Swapping side chains on a minibinder for a Streptomyces DUF3515 protein

The binder covers a patch of its target, a DUF3515 family protein from Streptomyces, made up of an exposed strand edge, a neighboring group of nonpolar side chains, and a glycine-rich loop that leads into a helix. Acidic residues dot the rim.

The target sequence is: MGGTADARPEPDPSGEEARHCRALHVALPDVVNGAKRRAGGRGSEFSASWGRPSVVLRCGVGRPLVAAEGHKSYDPYAPTVEIDDVEWLLEPQRDGSVRCTTSKRRAWVEVTVPKEYMGEAGGISLLTDLADAVKKTVPFGYI

The 64-residue minibinder starts as: MKEFDFTDKEKGKRIKFVLYDNIDPDSPLFQYLRDLAKKNGDEEALKALEEFIEYVKKKYEKKR

Folding the sequences together gives this model.
């Protein structure tokens, strides 16, 4: 049985969000930050990864708790970045990775950037390689 | 609120960060932002970033 640090459930979006996430899965690039996309496993239509250590995309993850009004973790001052018209909420993690989740779009797309990429190895700018796929498949809108 | 607006020279794309002073002064985002400002040769952004980091450190120490 895996430890709790490894055990977030696979995304399980429904309805419109699931349709956007499936379209995103088809549109995702073969290369992010110079690294090839890894072969998917069973049930991978809502996730993708590139390189080693992996940049991991998870679509349909739900509203991040830091963006959930009323939750104890709510932080209206969490940092954000906009790259090529895609805005991401940034959540630095205790292990040095950064979890990036789309905002103002009709699916919750999460990209986790491992700590190994944060210095000179590309960092947050690797989201540029995902911007076109997100714009093409996940429309701007209220969530 | 502090905005840091960059162009990633390698990818030719606009990158705009929005940070607030509640950010952890040891956040890995600060090292990433330093590296980006240096890569772009953007001395004004680097200066503004270092001033903001210093401000955050002082505010963080007062909270402790």
């Amino acid at each position: 049985m895996g430890g709790t640090a490894d055990a977030r459930p696979e995304p399980d979006p429904s309805g419109e969000e699931a349709r956007h996430c499936r379209a995103l899965h088809v549109a995702l690039p073969d290369v992010v930050n110079g690294a090839k996309r890894r072969a998917g496993g069973r049930g991978s239509e809502f996730s993708a990864s590139w390189g080693r250590p992996s940049v991991v995309l998870r679509c349909g993850v739900g509203r991040p708790l830091v963006a959930a009004e009323g939750h104890k973790s709510y932080d209206p001052y969490a940092p954000t970045v906009e790259i090529d018209d895609v805005e991401w909420l940034l959540e630095p993690q205790r292990d040095g990775s950064v979890r990036c989740t789309t905002s103002k779009r009709r699916a919750w797309v999460e990209v986790t950037v491992p700590k190994e990429y944060m210095g000179e190895a590309g960092g947050i700018s690797l989201l540029t390689d995902l911007a076109d796929a997100v714009k093409k498949t996940v429309p701007f809108g209220y969530i | 609120m502090k905005e840091f607006d960059f162009t990633d020279k390698e990818k030719g794309k606009r990158i705009k960060f929005v940070l607030y002073d509640n950010i952890d002064p040891d956040s890995p985002l600060f090292q990433y932002l330093r590296d980006l400002a240096k890569k772009n040769g953007d001395e004004e952004a680097l200066k503004a970033l270092e001033e903001f980091i210093e401000y955050v450190k002082k505010k963080y120490e007062k909270k402790r």

The binder's second strand lies along the target's strand edge, making backbone hydrogen bonds to target Thr80 and Glu82, while its first helix lies near target Pro92 and Ile124. All structures and outcomes here are computed, so statements about binding describe the quality of a predicted interface and rest on no experiment. Each design is made from, and compared with, the best one so far, called the template. Swaps are always in the binder.

Q: On the second strand, Lys13 forms a salt bridge with target Asp84 and touches Thr128, while Arg14 only grazes the target's strand edge. What happens with Lys13Met and Arg14Gln?

A: Computed binding goes down. Met13 rests against target Ile83, Ser125 and Thr128, but the salt bridge is gone, and Gln14 stays peripheral. Removing positive charges beside an acidic rim is a plausible cause, though the swaps cannot be judged separately.

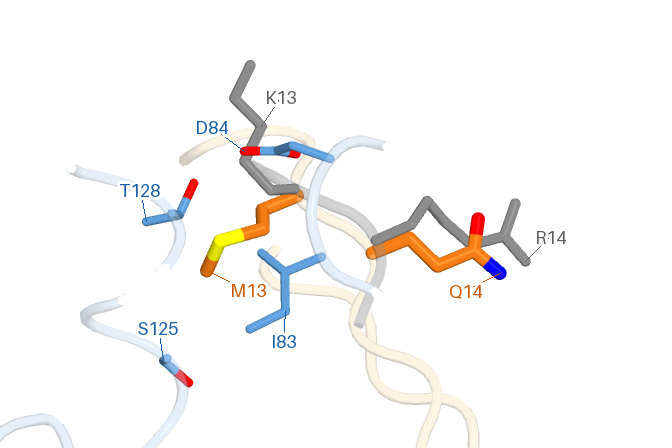
Lys13Met and Arg14Gln, with old side chains in gray, new ones in orange, and target Ile83, Asp84, Ser125 and Thr128 in blue. Each close-up shows one of several predicted models, with close polar atoms joined by dashes; only those that persist from model to model count as bonds in the text.

Q: Phe17, on the same strand, nestles among target Val81, Leu90 and Ile124. How does Phe17Thr fare?

A: It is a poorer predicted binder. Thr17 keeps Val81 and hydrogen bonds to the backbone of target Thr80, but loses Leu90 and Ile124. The strand pairing also shifts, gaining a bond at target Asp84 and losing the one from binder Val18 to Thr80. The new polar contacts apparently cannot replace the ring's nonpolar burial.

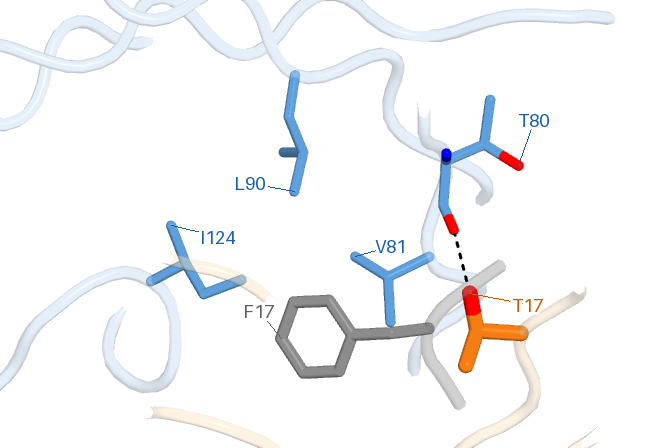
Phe17Thr with target Thr80, Val81, Leu90 and Ile124.

Q: In the first helix, Leu29 sits against target Pro79, Leu90, Pro92, Val98 and Ile124. Tyr32 meets target Met118, Gly123 and Ile124 and bonds to the Ser125 backbone. What do Leu29Glu and Tyr32Phe do together?

A: Predicted affinity is far lower. Glu29 retains only Pro79, and Phe32 only Ile124. A charge in a nonpolar site and the missing tyrosine hydroxyl could each contribute.

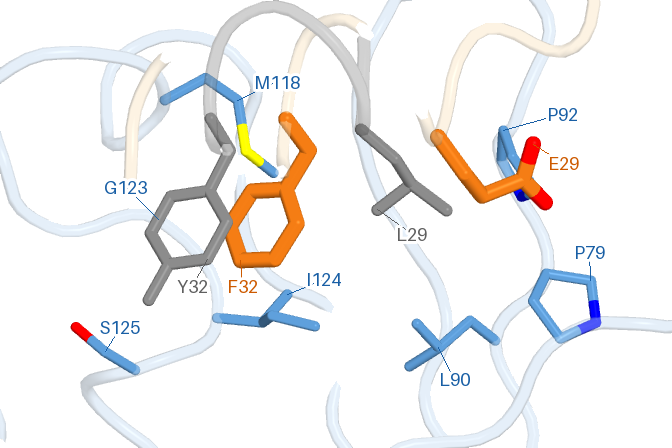
Leu29Glu and Tyr32Phe with target Pro79, Leu90, Pro92, Met118, Ile124 and Ser125.

Q: Ser27, in the loop before that helix, just brushes target Pro92. What comes of Ser27Arg?

A: The design scores far below the template. Arg27 forms a salt bridge with target Asp75, but binder Leu19 leaves target Pro79, and binder Leu29 loses Pro92 and Val98. The new ion pair seems to come at the cost of the nonpolar fit.

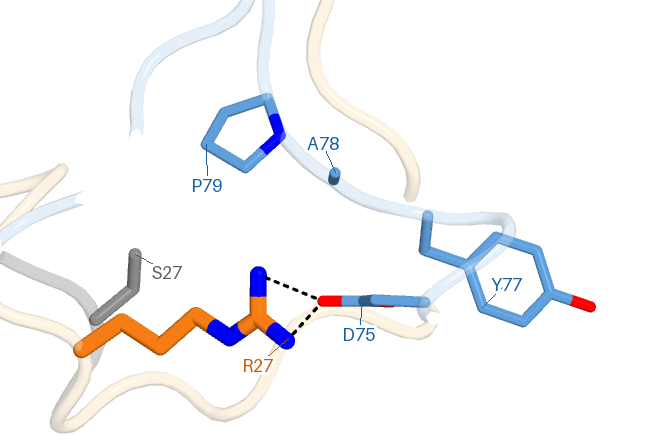
Ser27Arg, with the old binder laid onto the new pose, beside target Asp75, Tyr77, Ala78 and Pro79.

Q: Asp35, farther along the helix, hardly reaches the target loop at Met118, Gly119 and Glu120. Does Asp35Glu make a difference?

A: Computed binding goes up, and this design becomes the template. Glu35 settles against Gly119, binder Gln31 meets Met118, and binder Pro28 picks up target Gly96 and Val98. The extra methylene probably lets the same charge reach the loop more comfortably.

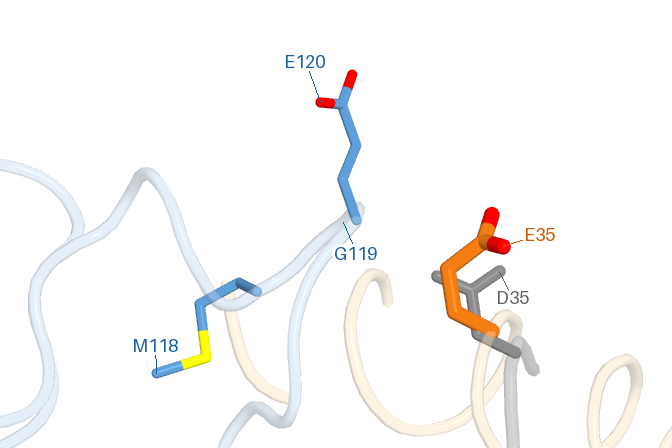
Asp35Glu with target Met118, Gly119 and Glu120.

Q: Leu29 still occupies the nonpolar patch around target Leu90 and Ile124. What does Leu29Glu do alone?

A: It is expected to hurt badly. Again Glu29 holds only target Pro79, and a new salt bridge from binder Lys13 to target Asp132 does not compensate. Burying a carboxylate means stripping away its water, which likely makes it unsuitable here. This swap could account for the earlier paired loss, leaving the effect of Tyr32Phe unknown.

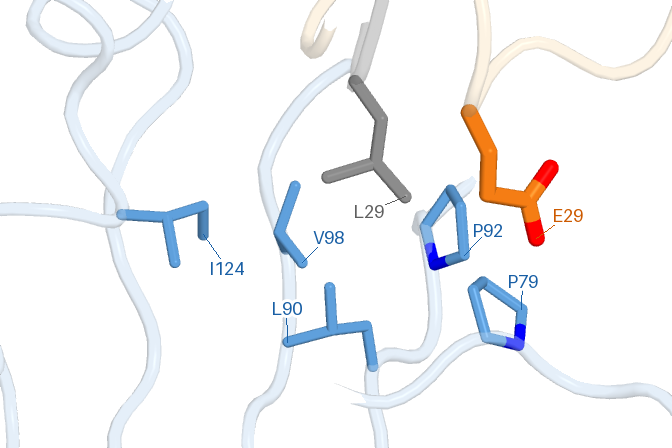
Leu29Glu with target Pro79, Leu90, Pro92, Val98 and Ile124.

Q: Loop residue Asn22 skims target Asp75 and Tyr77, and Pro28, in the first helix, lies against target Pro92, Gly96 and Val98. Where does a design with Asn22Pro and Pro28Gln land?

A: It scores below the template. Pro22 touches Tyr77, and Gln28 adds hydrogen bonds to the target backbone at Gly96 and Ser97. However, binder Leu19 loses target Pro79, and Leu29 loses Ile124. Prolines restrict the backbone, so adding one and removing another may disturb how these leucines sit.

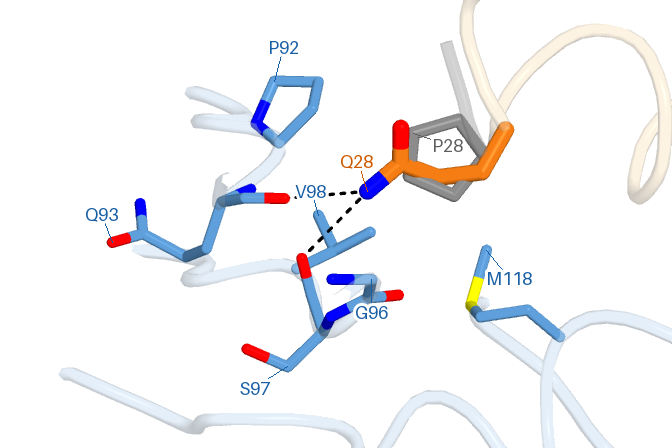
Pro28Gln with target Pro92, Gly96, Ser97 and Val98.

Q: Leu19, on the second strand, leans on target Pro79. What is the effect of Leu19Ile?

A: Predicted affinity is about the same, and the template stays. Ile19 makes only faint contact with Pro79, suggesting that a snug fit here is not essential by itself.

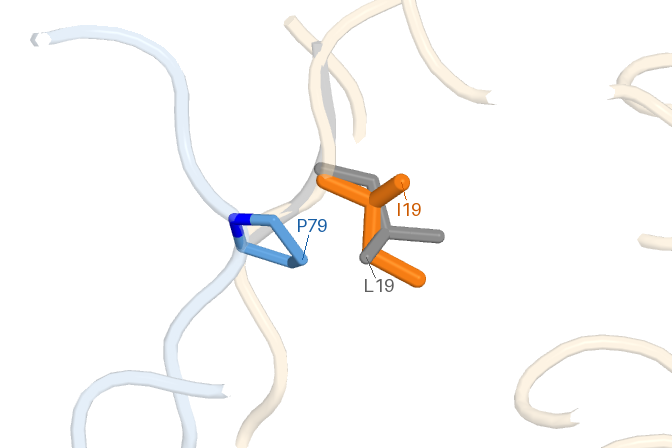
Leu19Ile with target Pro79.

Q: Phe17 still spans target Val81, Leu90 and Ile124. How about Phe17Val?

A: Computed binding goes down sharply. Val17 reaches only Val81. Since both polar threonine and nonpolar valine lose Leu90 and Ile124, this position probably needs size and reach as well as nonpolar character.

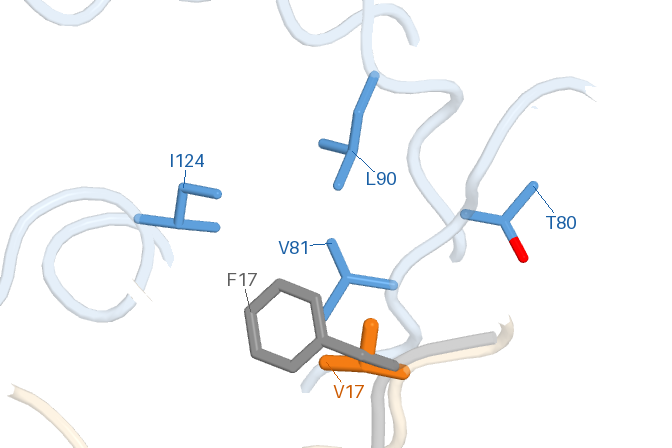
Phe17Val with target Thr80, Val81, Leu90 and Ile124.

Q: Loop residue Lys11 touches target Thr128 and pairs with Asp129, while Leu36 in the first helix grazes target Ser125. What follows from Lys11Met with Leu36Ile?

A: The pair is expected to hurt. Met11 keeps Thr128 but cannot form the salt bridge, Ile36 remains marginal, and binder Lys39 gains a bond to the target's Glu120 backbone. The lost charge pair is a reasonable suspect, although neither swap is tested alone.

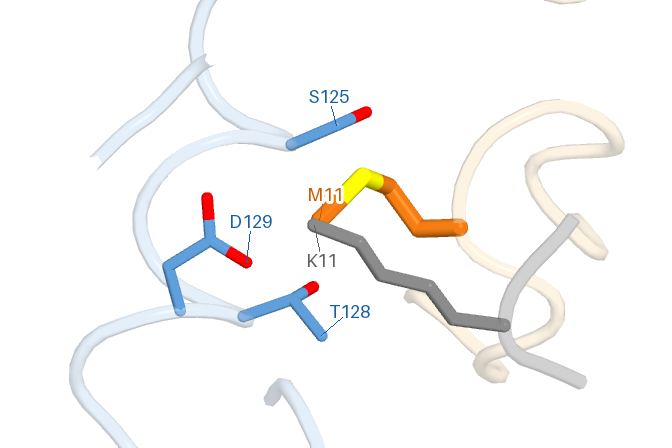
Lys11Met with target Ser125, Thr128 and Asp129.

Q: Leu29 contacts target Pro79, Leu90, Pro92, Val98 and Ile124. How does the site respond to Leu29Phe?

A: This is a much poorer predicted binder. Phe29 touches the same residues, but binder Pro28 loses target Gly96 and Val98, and binder Gln31 loses Met118. The larger ring may prop the helix away from the surface.

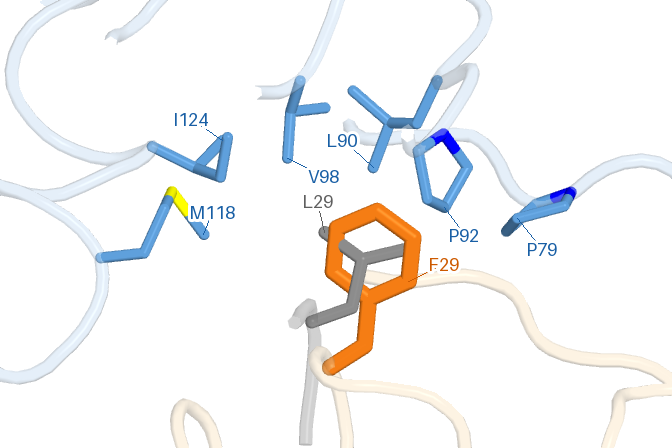
Leu29Phe with target Pro79, Leu90, Pro92, Val98, Met118 and Ile124.

Q: Tyr32 now lies against target Met118, Gly123 and Ile124, with hydrogen bonds to Met118 and Ser125. What does Tyr32Glu bring?

A: Predicted affinity is higher, so Glu32 joins Glu35 in the template. It stays against Gly123 and Ile124 and hydrogen bonds to the target backbone at Gly119 and Ile124. Elsewhere, binder Lys13 pairs with target Asp132, and binder Arg14 makes a backbone bond to Asp84. Loops and helix starts often expose backbone NH groups, which may explain why a carboxylate suits this spot.

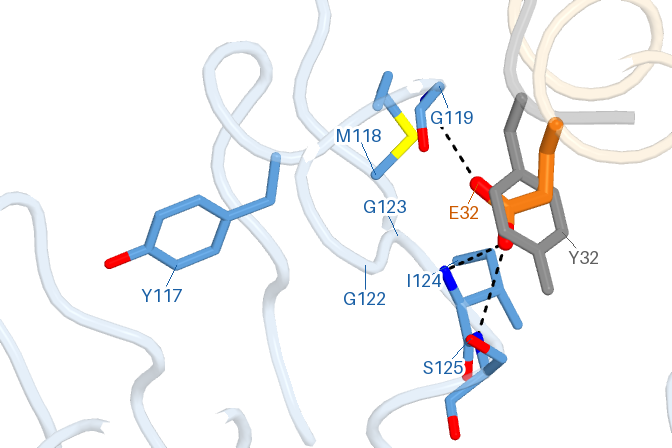
Tyr32Glu with target Met118, Gly119, Gly123, Ile124 and Ser125.

Q: Lys16, on the second strand, bonds backbone to backbone with target Glu82. How does Lys16Arg compare?

A: It scores level with the template and is not kept. Arg16 preserves the backbone bond and adds a salt bridge to Glu82, which may be too exposed to water to count for much.

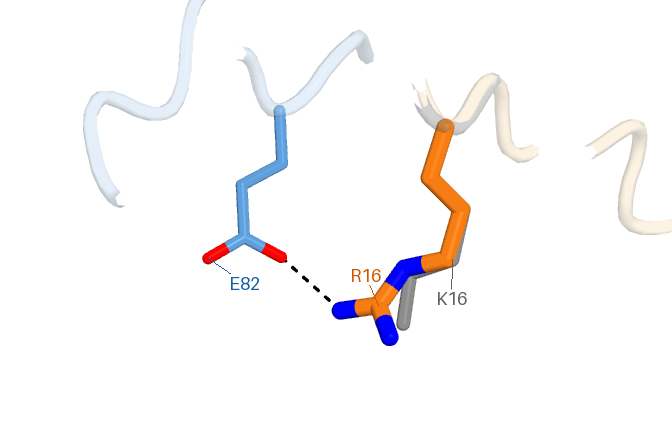
Lys16Arg with target Glu82.

Q: Phe30 in the first helix and Lys63 in the second have no lasting contact with the target. Do Phe30Leu and Lys63Gln matter?

A: Computed binding is essentially unchanged, and the template stands. Neither new residue engages the target, which is presumably why.

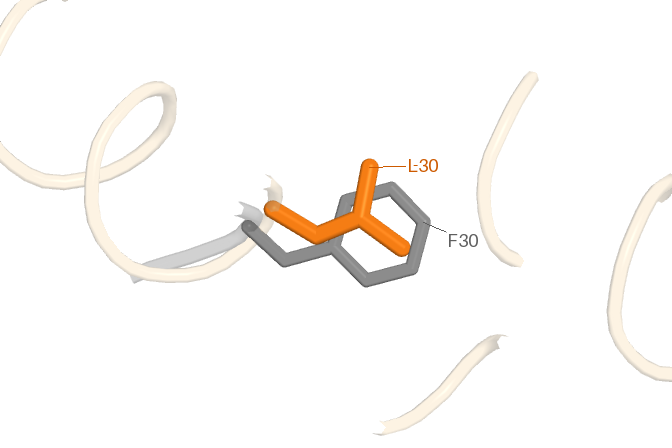
Phe30Leu, with no target residue close enough to draw.

Q: Asp8, on the first strand, touches target Thr128, and Lys16 has its backbone bond to Glu82. What if Asp8Tyr accompanies Lys16Arg?

A: The result is a better predicted binder, and both swaps enter the template. Tyr8 only brushes target Ser125, and Arg16 keeps the backbone bond. Binder Met1 and Asn22 gain contacts with target Tyr77 and Asp75, while binder Lys13 loses its Asp84 salt bridge and Ile15 leaves the target helix. Because Lys16Arg alone is neutral, Asp8Tyr or the combination is probably responsible, but the contacts do not explain how.

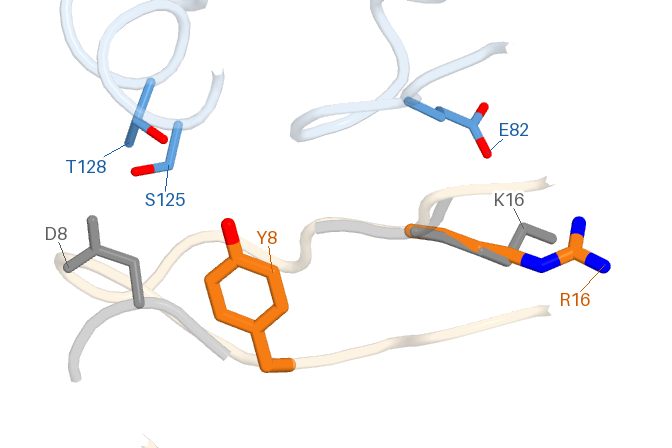
Asp8Tyr and Lys16Arg with target Glu82, Ser125 and Thr128.

Q: Val56, in the second helix, sits clear of the target. What happens with Val56Leu?

A: Predicted affinity is lower. Leu56 is also off the interface, yet binder Leu19 loses target Pro79 and Glu32 loses contact with Met118, while Leu29 gains Val98. The bulkier residue may act indirectly through the binder's fold.

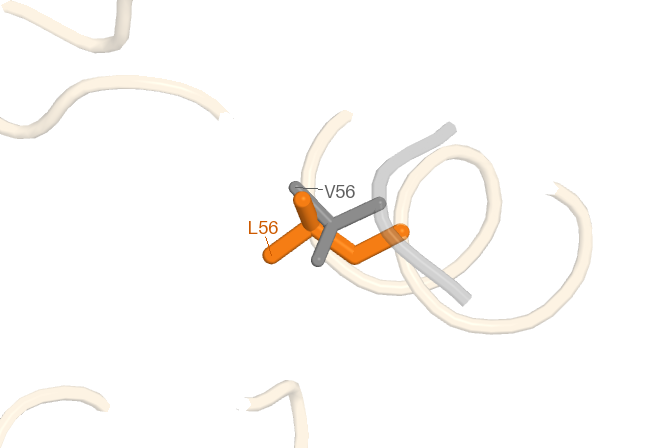
Val56Leu, with no target residue within drawing range.

Q: Lys2, in a loop at the start of the chain, has no consistent target partner. What does Lys2Arg do?

A: Computed binding holds about steady, and the swap is not carried forward. Arg2 keeps the charge and likewise finds no partner.

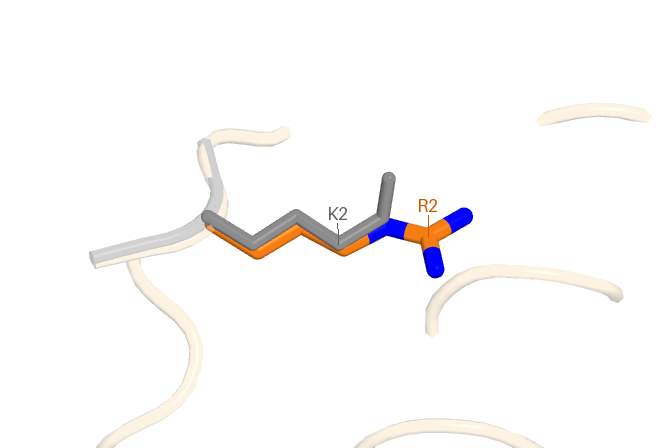
Lys2Arg, with no target residue near enough to show.

Q: Tyr8 skims target Ser125, and Glu32 sits against the target loop, bonding to the backbone of Gly119 and Ile124. How do the reversals Tyr8Asp and Glu32Tyr fare?

A: The design scores far below the template. Asp8 hydrogen bonds to target Thr128, and Tyr32 spreads across the loop with bonds to Met118 and Ser125, but the bonds to Gly119 and Ile124 vanish. The drop fits the earlier gains at these positions, though it cannot be divided between them. Broader contact need not mean better predicted binding.

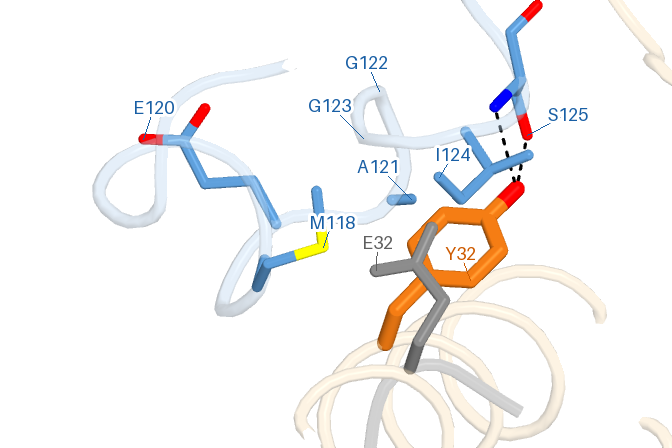
Glu32Tyr with target Met118, Ala121, Gly123, Ile124 and Ser125.

The best design overall carries Asp8Tyr, Lys16Arg, Tyr32Glu and Asp35Glu. Its predicted binding is far better than that of the starting design, and its interface is modelled with confidence.

Its sequence is: MKEFDFTYKEKGKRIRFVLYDNIDPDSPLFQELRELAKKNGDEEALKALEEFIEYVKKKYEKKR

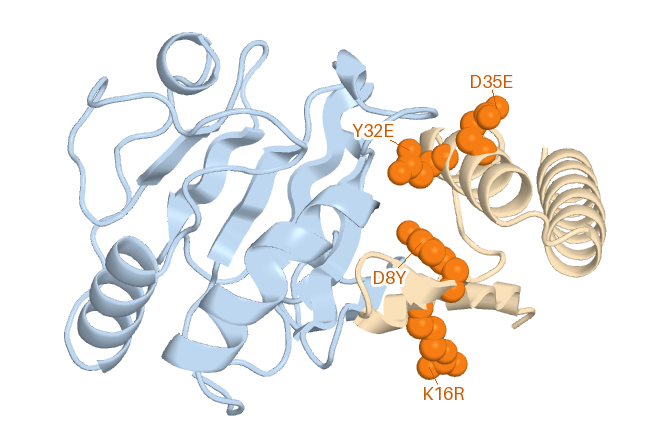
The final complex, with the target in pale blue, the binder in pale orange, and side chains that differ from the start as orange spheres.

The predictions favor a binder whose strand pairs with target Thr80, Glu82 and Asp84 through the backbone of positions 18, 16 and 14. Beside it, the nonpolar patch around target Leu90 calls for a large side chain like phenylalanine at binder position 17 and for leucine at 29. Facing the glycine-rich loop, glutamate is preferred at 32, where it bonds to the target backbone, and at 35, where it reaches Gly119. Lysines at 11 and 13 appear worth keeping near the acidic rim, and tyrosine is favored at 8, although the evidence for these comes from paired swaps.

The predictions argue against shrinking position 17, putting glutamate or phenylalanine at 29, placing arginine at 27, or assuming that a position off the interface, such as 56, is free to change. A new salt bridge or hydrogen bond is not expected to help if it loosens the nonpolar center.